Side-chain swaps in an antibody Fv modelled against an Mrr-like N-terminal domain

The starting design was a 240-residue antibody Fv directed at the restriction system protein Mrr-like N-terminal domain-containing protein of Cylindrospermopsis raciborskii. All structures and binding effects described here were computed, and none was measured.

Target sequence: MPIPDYQSLMLPVLQSAAQGEVKLGDVVTSLAKTLALTDEEVAQLFLSGRQNVFANRVSWAKFGLNKAELIESTRHGYLMLP

Starting design: VH: QVQLQESGPGLVKPSETLSLTCTVSGGSVSSSDYAWGWIRQPPGKGLEWIGSILDRETTSYNPSLKSRVTISVDTSKNQFSLKMNSMTAADTAVYYCARLTWDVILDDDTEDPLFFDYWGQGTLVTVSS VL: QSALTQPPSVSGAPGQRVAISCTGSSAYIGPDTDVHWYQQLPRTAPKLLIYGNTIRPSGVPDRFSGSQSGTSASLVITGLQPEDEADYFCQSIHIETLLSVFGTGTKVTVL

Structure prediction before any mutation:
């Protein structure tokens, strides 16, 4: 399966934050398992050779949820329900 | 290799509306992995961010320009556009389009940095009667 | 109206070190913000030079380095080369809103 787009990740990211403040890196790791991403998909980079595709999409999902006021950023790299 | 190219009129009369288009090649403007922005530079002066658009709908604009700016996406032409109403001589500038991207550093556990990685060559717009 | 202030110009001879400051209020530069740097060669578009305070994209020489402390960020060029003569702009982007501000710009002159 292709790596989910950020819109598809918004609900899973919101659900991850429902249990309290979470670190973005832990959300990426946890969702990779929950969504059954392969090792190749988890490791996939953009053409720059540095930026991780799945992590970037999780971050855009976080942005969308924050814009919708469904989560807040508590500190650098963390998110929770308001 | 993504490339961006601005197009539009080089001359606009005062009070008229500027309409610029940025054509994206080597990538898709409809990709949900990126946002797209407009930046301008008056001759001999610094850079001023105008606005950015994500996912064809979510916009953010410079508060000082917000009342007269609209950014939109045309997926059929792989383009995004800037409209700016009520142009004055103070709006004479080189206008750039650029791609906004994210680098998330997993080992640092911080979501970071958000920046413009590719820029168009720029197009000069002169506002003159 | 720039919220990020840079010196208008700095100069150095080839091989020397120059530093460019970028200062602003804690709303723009602080512990929870990142600063990016762009190089603009004469009559060209800006090009990404440093992002995330310190990260060099592929192709940027290691003589360019960035740092951030308090309400100030700094771009340092060591071993100054004639081709480094350009304008340099800092930038911050508010991650939650995409609101962006550029610094006032610094012209680097190689003597």
């Amino acid at each position: 399966m292709p790596i989910p787009d950020y819109q598809s990740l918004m609900l899973p990211v919101l659900q991850s934050a429902a249990q309290g403040e979470v670190k973005l890196g832990d959300v990426v790791t946890s969702l990779a398992k929950t969504l059954a991403l392969t090792d190749e998909e988890v490791a996939q980079l953009f053409l720059s050779g540095r930026q991780n595709v799945f992590a970037n999409r999780v971050s855009w999902a976080k942005f969308g949820l924050n814009k919708a006021e469904l989560i807040e950023s508590t500190r650098h790299g963390y998110l929770m329900l308001p | 290799q993504v490339q961006l190219q601005e197009s539009g009129p080089g001359l606009v009369k005062p009070s008229e509306t500027l309409s610029l288009t940025c054509t994206v090649s080597g990538g898709s403007v409809s990709s949900s992995d990126y946002a797209w922005g407009w930046i301008r530079q008056p001759p001999g002066k610094g850079l001023e961010w105008i606005g950015s658009i994500l996912d064809r709908e979510t916009t953010s604009y410079n508060p000082s320009l917000k009342s007269r700016v609209t950014i939109s996406v045309d997926t059929s032409k792989n383009q995004f556009s800037l409209k700016m109403n009520s142009m004055t001589a103070a709006d004479t500038a080189v206008y750039y389009c650029a791609r906004l991207t994210w680098d998330v550093i997993l080992d640092d556990d911080t979501e970071d940095p958000l920046f413009f990685d590719y820029w168009g060559q720029g197009t000069l717009v002169t506002v003159s009667s | 109206q720039s919220a990020l202030t840079q010196p208008p110009s700095v100069s150095g001879a080839p091989g020397q070190r120059v530093a460019i400051s970028c200062t602003g209020s804690s709303a723009y530069i602080g512990p929870d913000t990142d600063v990016h740097w762009y190089q603009q060669l004469p009559r060209t578009a800006p090009k990404l030079l440093i992002y995330g305070n310190t990260i060099r994209p592929s192709g940027v020489p290691d003589r360019f380095s960035g740092s951030q402390s308090g309400t100030s960020a700094s771009l340092v060029i060591t071993g100054l080369q004639p081709e480094d003569e350009a304008d340099y702009f800092c930038q911050s982007i508010h991650i939650e809103t995409l609101l962006s501000v550029f610094g006032t710009g610094t012209k680097v002159t190689v003597l």

Residues are numbered sequentially along each chain, without an antibody numbering scheme. Binder residues are marked VH or VL, and unmarked residues belong to the target.

The Fv sat mainly on the target's helices through its VH loops. VH Ala35, VH Leu54, VH Trp102 and VH Leu114 gathered around Trp60, while VH Asp33 formed a salt bridge with Arg57 and VH Asp55 hydrogen-bonded to Tyr6 and Gln7. The long CDR-H3 also reached Lys23, Gln51 and His76, and VL touched Arg50 and Phe63. Each mutant was built on the best design so far, and its swaps were kept only where stated.

(1) The first mutant carried VH p.Asp109Glu/p.Leu114Arg, both in CDR-H3. The aspartate had formed a salt bridge with Lys23, and the leucine had rested against Trp60. Far weaker binding was computed for the pair, and no reliable pose emerged. A charge in the hydrophobic cluster around Trp60 may have been costly, although the two swaps were not tested separately.

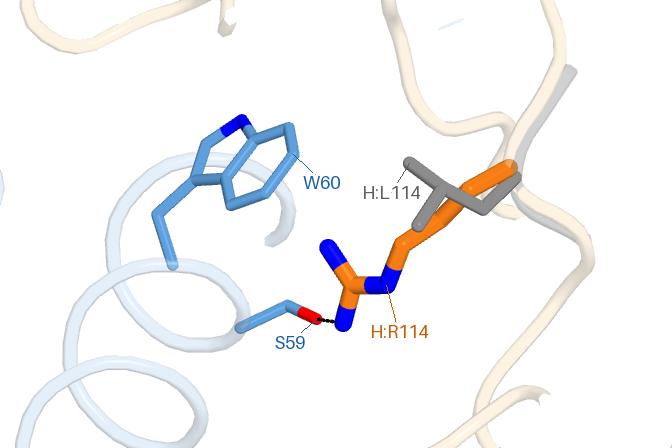
VH p.Leu114Arg beside Ser59 and Trp60, with the old side chain in gray, the new one in orange and target residues in blue. The close-ups each come from a single predicted structure, whose polar contacts are dashed; a bond that most other predictions lack is treated as absent in the text.

(2) VH p.Tyr34Val replaced a CDR-H1 tyrosine that only grazed Phe46 and Trp60. Against the best design so far, it was predicted to lose on binding. The mutant could not be placed with confidence. Since the tyrosine made so little contact, its ring may instead have supported the shape of the loop.

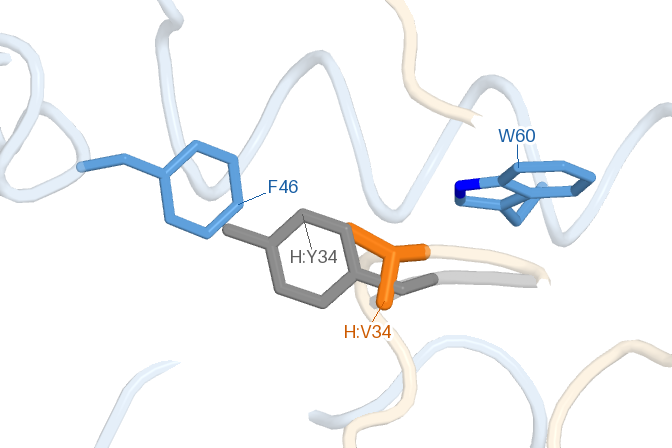
VH p.Tyr34Val with target residues Phe46 and Trp60.

(3) VH p.Glu111Ser/p.Asp112Glu altered neighbouring CDR-H3 residues that had lain against Leu24 and His76, respectively. With both swaps in place, the Fv was predicted to bind far better, and they were carried forward. VH Glu112 took over the Leu24 contact, hydrogen-bonded to Ser59 and formed a salt bridge with Lys62, while VH Ser111 merely brushed His76. Elsewhere, the VH Thr59 backbone bonded to Lys67, and VL Asp32 and VL Asp34 engaged His76, although VH Asp109 lost its salt bridge with Lys23. Glutamate's extra methylene plausibly brought the charge within reach of Lys62, but the serine may have contributed by making room.

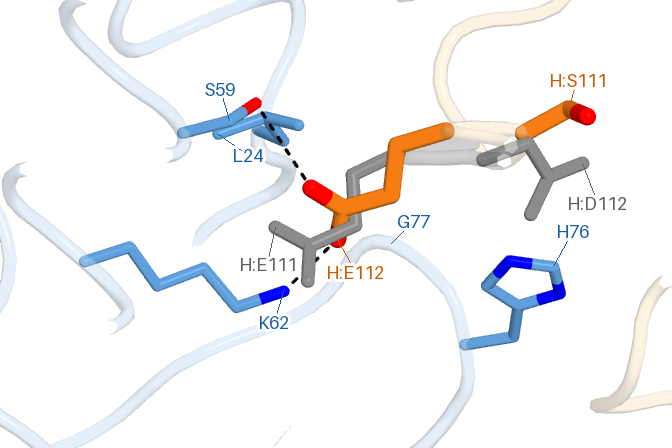
VH p.Glu111Ser/p.Asp112Glu with target residues Leu24, Ser59, Lys62 and His76.

(4) VH p.Tyr34Ile put isoleucine in place of the tyrosine at the fringe of Phe46 and Trp60. In the model, the Fv appeared to bind far less tightly, and its pose was uncertain. Isoleucine and valine are both β-branched and aliphatic, so neither may have reproduced the support given by a flat aromatic ring.

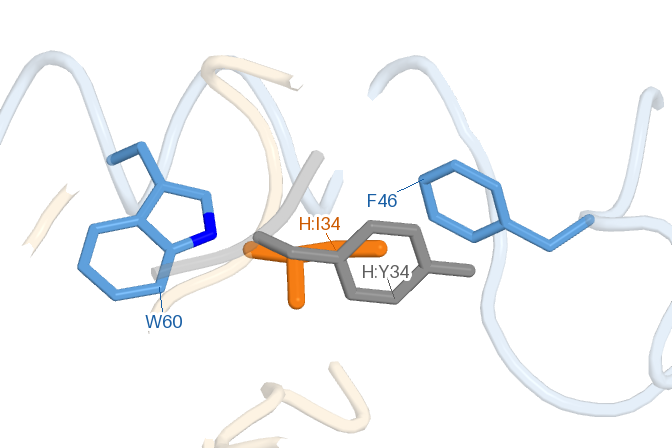
VH p.Tyr34Ile with target residues Phe46 and Trp60.

(5) VH p.Leu100Asn changed a CDR-H3 leucine in marginal contact with Trp60. After the swap, the Fv was expected to bind more loosely. The asparagine remained just as peripheral, but contacts shifted around it. VH Ser60 and VH Trp102 met Phe63 as VH Leu54 left it, and VH Thr59 lost its bond to Lys67. The leucine may have helped position the loops through nonpolar packing.

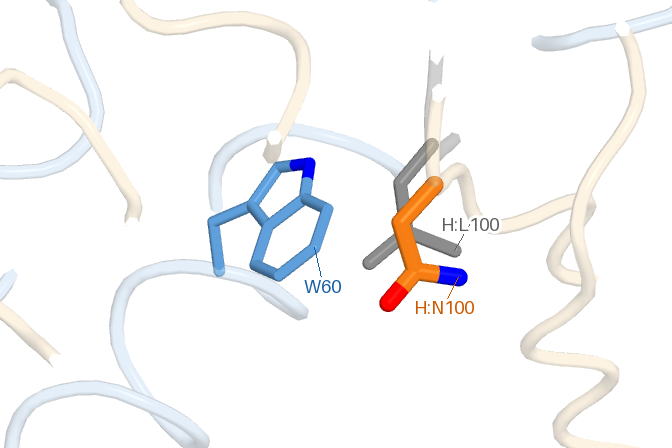
VH p.Leu100Asn with target residue Trp60.

(6) VH p.Asp103Glu/p.Ser111His enlarged two CDR-H3 residues, an aspartate lying against Arg50 and Gln51 and a serine that skimmed His76. The computed result was far weaker binding. Both new residues made the same contacts as their predecessors, which left the loss unexplained.

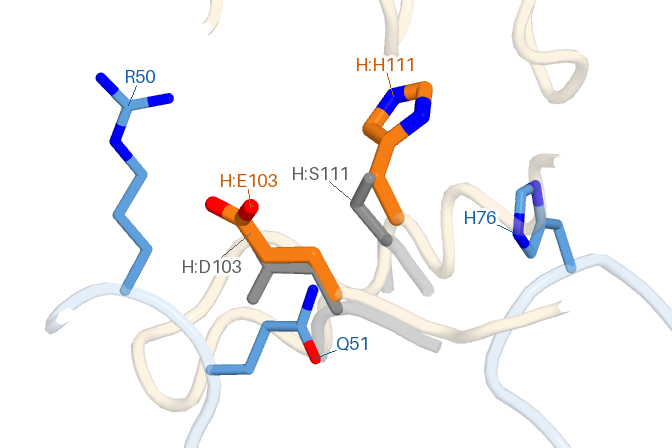
VH p.Asp103Glu/p.Ser111His with target residues Arg50, Gln51 and His76.

(7) VH p.Asp33Val/p.Ser111Leu made two polar positions hydrophobic. The CDR-H1 aspartate had touched Phe46, paired with Arg57 and hydrogen-bonded through its backbone to Trp60, whereas the serine scarcely reached His76. The mutant was predicted to lose heavily to the best design so far, and it yielded no dependable pose. Removal of the charge facing Arg57 was a plausible cause, though the leucine could have shared responsibility.

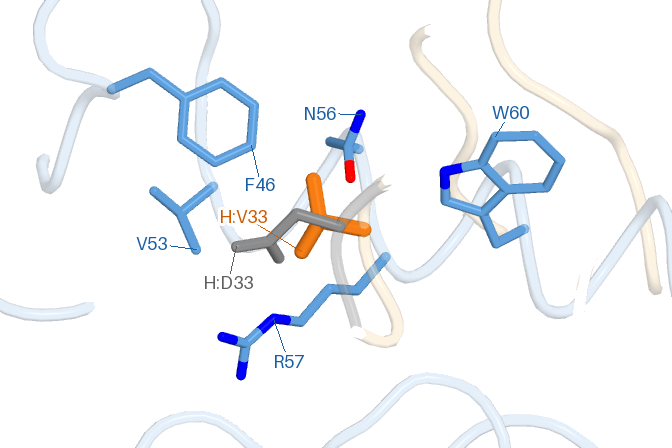
VH p.Asp33Val laid onto the earlier design's pose, with target residues Phe46, Asn56, Arg57 and Trp60.

(8) VH p.Leu114Trp placed a large aromatic side chain where leucine had met Trp60. With it in place, modelled binding was worse. The tryptophan reached both Trp60 and Phe63, and new hydrogen bonds formed elsewhere to Arg50, Asn56 and His76. However, VH Ala35 lost contact with Trp60, VH Leu54 with Tyr6, and VH Asp55 no longer bonded to Gln7. The added bulk seemed to displace the other VH loops.

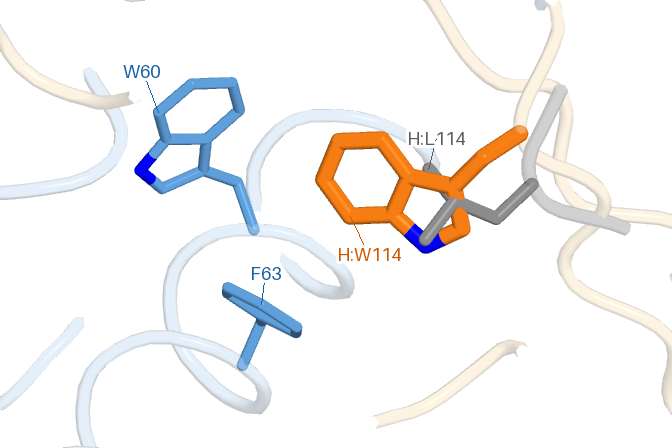
VH p.Leu114Trp with target residues Trp60 and Phe63.

(9) VH p.Trp102Phe exchanged a CDR-H3 tryptophan that lay against Ser59 and Trp60 and made backbone hydrogen bonds to Gln51 and Asn56. The modelled Fv appeared to bind more tightly, and the swap was carried forward. Phenylalanine preserved all these contacts and added packing against Asn56. The smaller ring probably fitted the helix surface more closely while remaining an aromatic partner for Trp60.

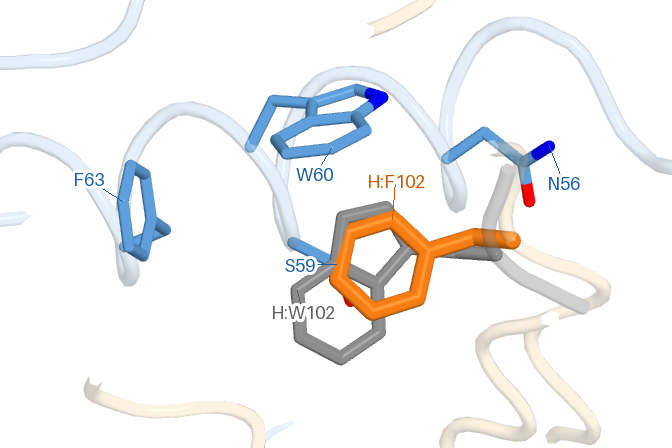
VH p.Trp102Phe with target residues Asn56, Ser59, Trp60 and Phe63.

(10) VH p.Asp33Asn neutralised the aspartate that paired with Arg57 and contacted Phe46 and Trp60. After this swap, predicted binding was looser. Asparagine hydrogen-bonded to Asn56, Arg57 and the Val53 backbone, but the salt bridge was gone. VH Ser32 rearranged its contacts, and the bonds from VH Thr101 to Gln51 and from VH Val104 to Asn56 disappeared. The added neutral bonds apparently could not repay these losses.

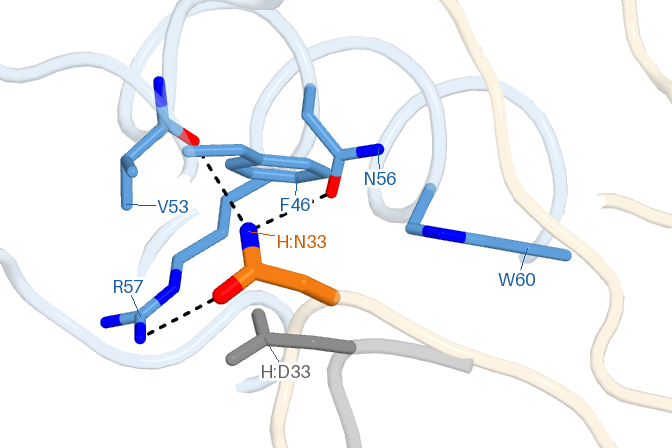
VH p.Asp33Asn with target residues Phe46, Val53, Asn56, Arg57 and Trp60.

(11) VH p.Asp33Asn/p.Thr58Ile combined the same swap opposite Arg57 with one at a CDR-H2 threonine touching Phe63 and Lys67. Far weaker binding was computed. The asparagine behaved as before and isoleucine kept both of the threonine's partners, but VH Thr101 and VH Phe102 lost their bonds to Gln51. The loss exceeded that for asparagine alone, suggesting a cost of isoleucine that its own contacts did not reveal.

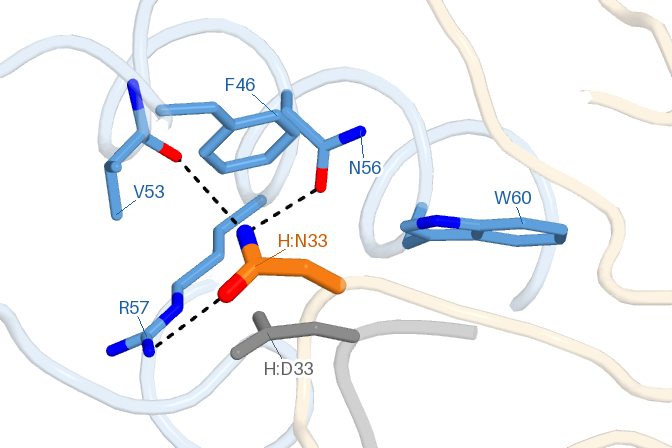
VH p.Asp33Asn in mutant 11, with target residues Phe46, Val53, Asn56, Arg57 and Trp60.

(12) VH p.Asp33Asn/p.Asp55Gly removed two carboxylates, the partner of Arg57 and the CDR-H2 group bonded to Tyr6 and Gln7. Against the best design so far, the mutant was expected to bind less well. Asparagine repeated its neutral bonds, while glycine kept only a faint contact with Tyr6. The outcome resembled that for asparagine alone, so the bonds of VH Asp55 may have mattered little in this background.

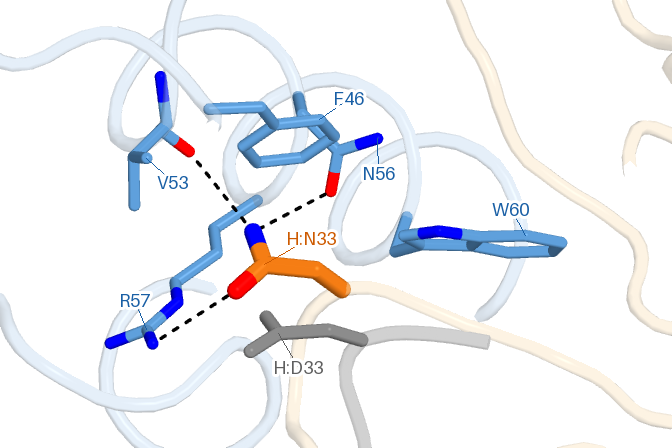
VH p.Asp33Asn in mutant 12, with target residues Phe46, Val53, Asn56, Arg57 and Trp60.

(13) VH p.Asp33Asn/VL p.Glu96Gln neutralised both the partner of Arg57 and a CDR-L3 glutamate that touched Asn66 and hydrogen-bonded to Ser73. With the two amides in place, predicted binding was far worse. Glutamine retained the glutamate's contacts and asparagine bonded as before, but VH Asp55 lost its packing against Tyr6 and its bond to Gln7. The second charge may have helped on this lysine- and arginine-rich face, even without a salt bridge.

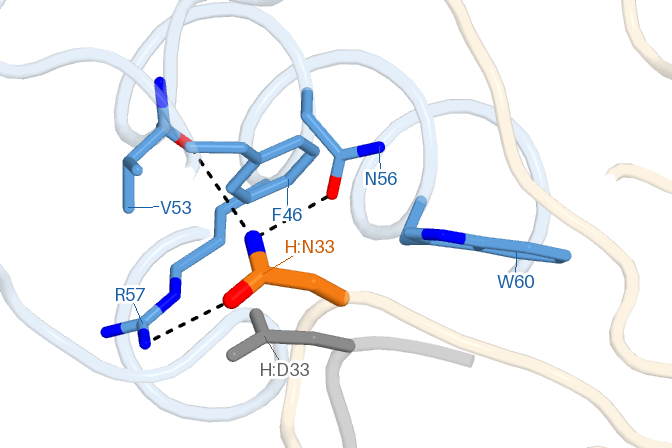
VH p.Asp33Asn in mutant 13, with target residues Phe46, Val53, Asn56, Arg57 and Trp60.

(14) VH p.Leu54Phe/p.Asp55Leu altered CDR-H2, where leucine had nestled among Tyr6, Trp60 and Phe63 and aspartate had bonded to Tyr6 and Gln7. The Fv appeared to bind far less tightly in the model. Phenylalanine lost Tyr6, and the new leucine contacted all three rings but could not supply the hydrogen bonds. VH Thr58 also left Phe63, and VH Thr59 released Lys67. Together the swaps may have pushed the loop out of register.

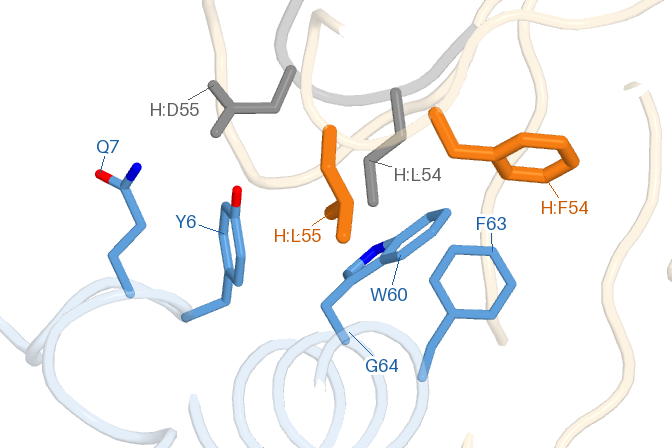
VH p.Leu54Phe/p.Asp55Leu with target residues Tyr6, Gln7, Trp60 and Phe63.

(15) VH p.Leu106Lys introduced a charge where a CDR-H3 leucine had covered Val28 and Ala55. After the swap, the Fv was expected to bind far more loosely. Lysine found no lasting contact. VH Asp109 engaged Gly25, but backbone bonds from VH Val104 to Asn56 and from VH Asp108 to Lys23 were lost. The nonpolar patch probably anchored the loop and offered nothing to a charged side chain.

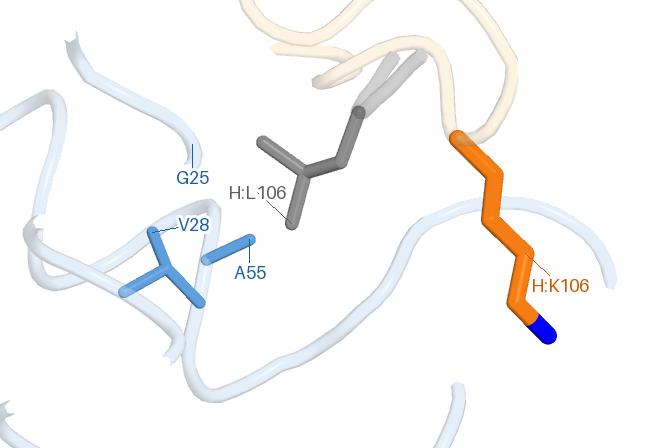
VH p.Leu106Lys with target residues Gly25, Val28 and Ala55.

(16) VH p.Leu54Tyr replaced the leucine among Tyr6, Trp60 and Phe63. It was predicted roughly to tie with the best design so far and was not kept. Tyrosine contacted the same three residues, suggesting that the site could accommodate a ring without benefiting from it.

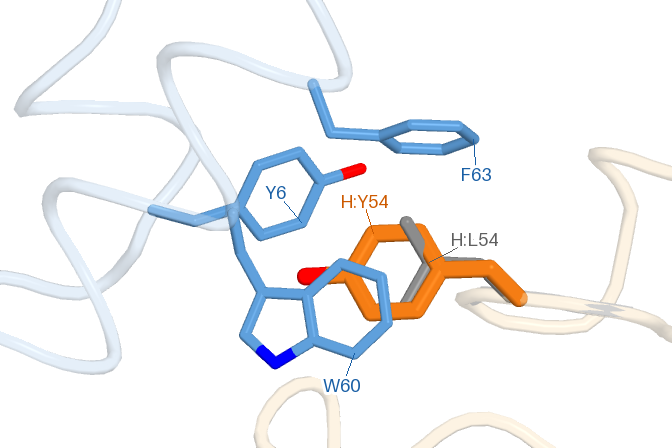
VH p.Leu54Tyr with target residues Tyr6, Trp60 and Phe63.

The best design overall was mutant 9, which carried VH p.Trp102Phe/p.Glu111Ser/p.Asp112Glu. It was predicted to bind far better than the starting design, and its interface was modelled with confidence.

Final design: VH: QVQLQESGPGLVKPSETLSLTCTVSGGSVSSSDYAWGWIRQPPGKGLEWIGSILDRETTSYNPSLKSRVTISVDTSKNQFSLKMNSMTAADTAVYYCARLTFDVILDDDTSEPLFFDYWGQGTLVTVSS VL: QSALTQPPSVSGAPGQRVAISCTGSSAYIGPDTDVHWYQQLPRTAPKLLIYGNTIRPSGVPDRFSGSQSGTSASLVITGLQPEDEADYFCQSIHIETLLSVFGTGTKVTVL

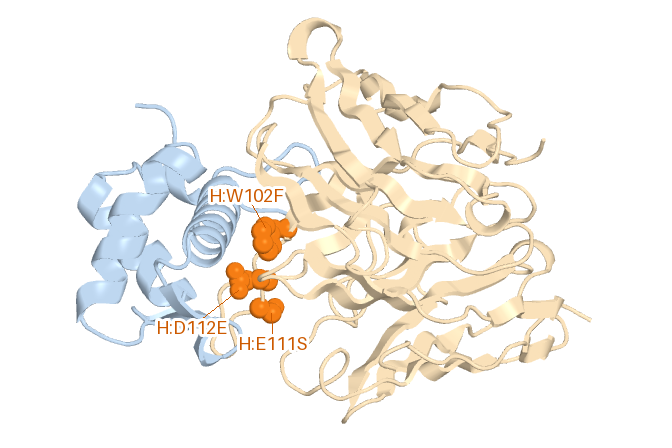
The whole final complex, with the target in pale blue, the binder in pale orange and the side chains that differ from the start as orange spheres.

Taken together, the predictions favored moderately sized hydrophobic side chains around Trp60 and Phe63: phenylalanine at VH 102, leucine at VH 114, and leucine or tyrosine at VH 54. They also favored leucine at VH 106 over the Val28 and Ala55 patch. Around these contacts they preferred well-placed acids, namely VH Asp33 opposite Arg57, VH Glu112 opposite Lys62 (introduced together with VH Ser111), and probably VL Glu96. VH Tyr34 and VH Leu100 were best retained despite their scant contact with the target. The changes to avoid were neutralising VH Asp33, placing positive charge at hydrophobic contacts, enlarging VH 114 to tryptophan, and making VH 54 and VH 55 jointly bulkier and more hydrophobic. New contacts at a swapped residue often failed to improve predicted binding when others were lost across the interface.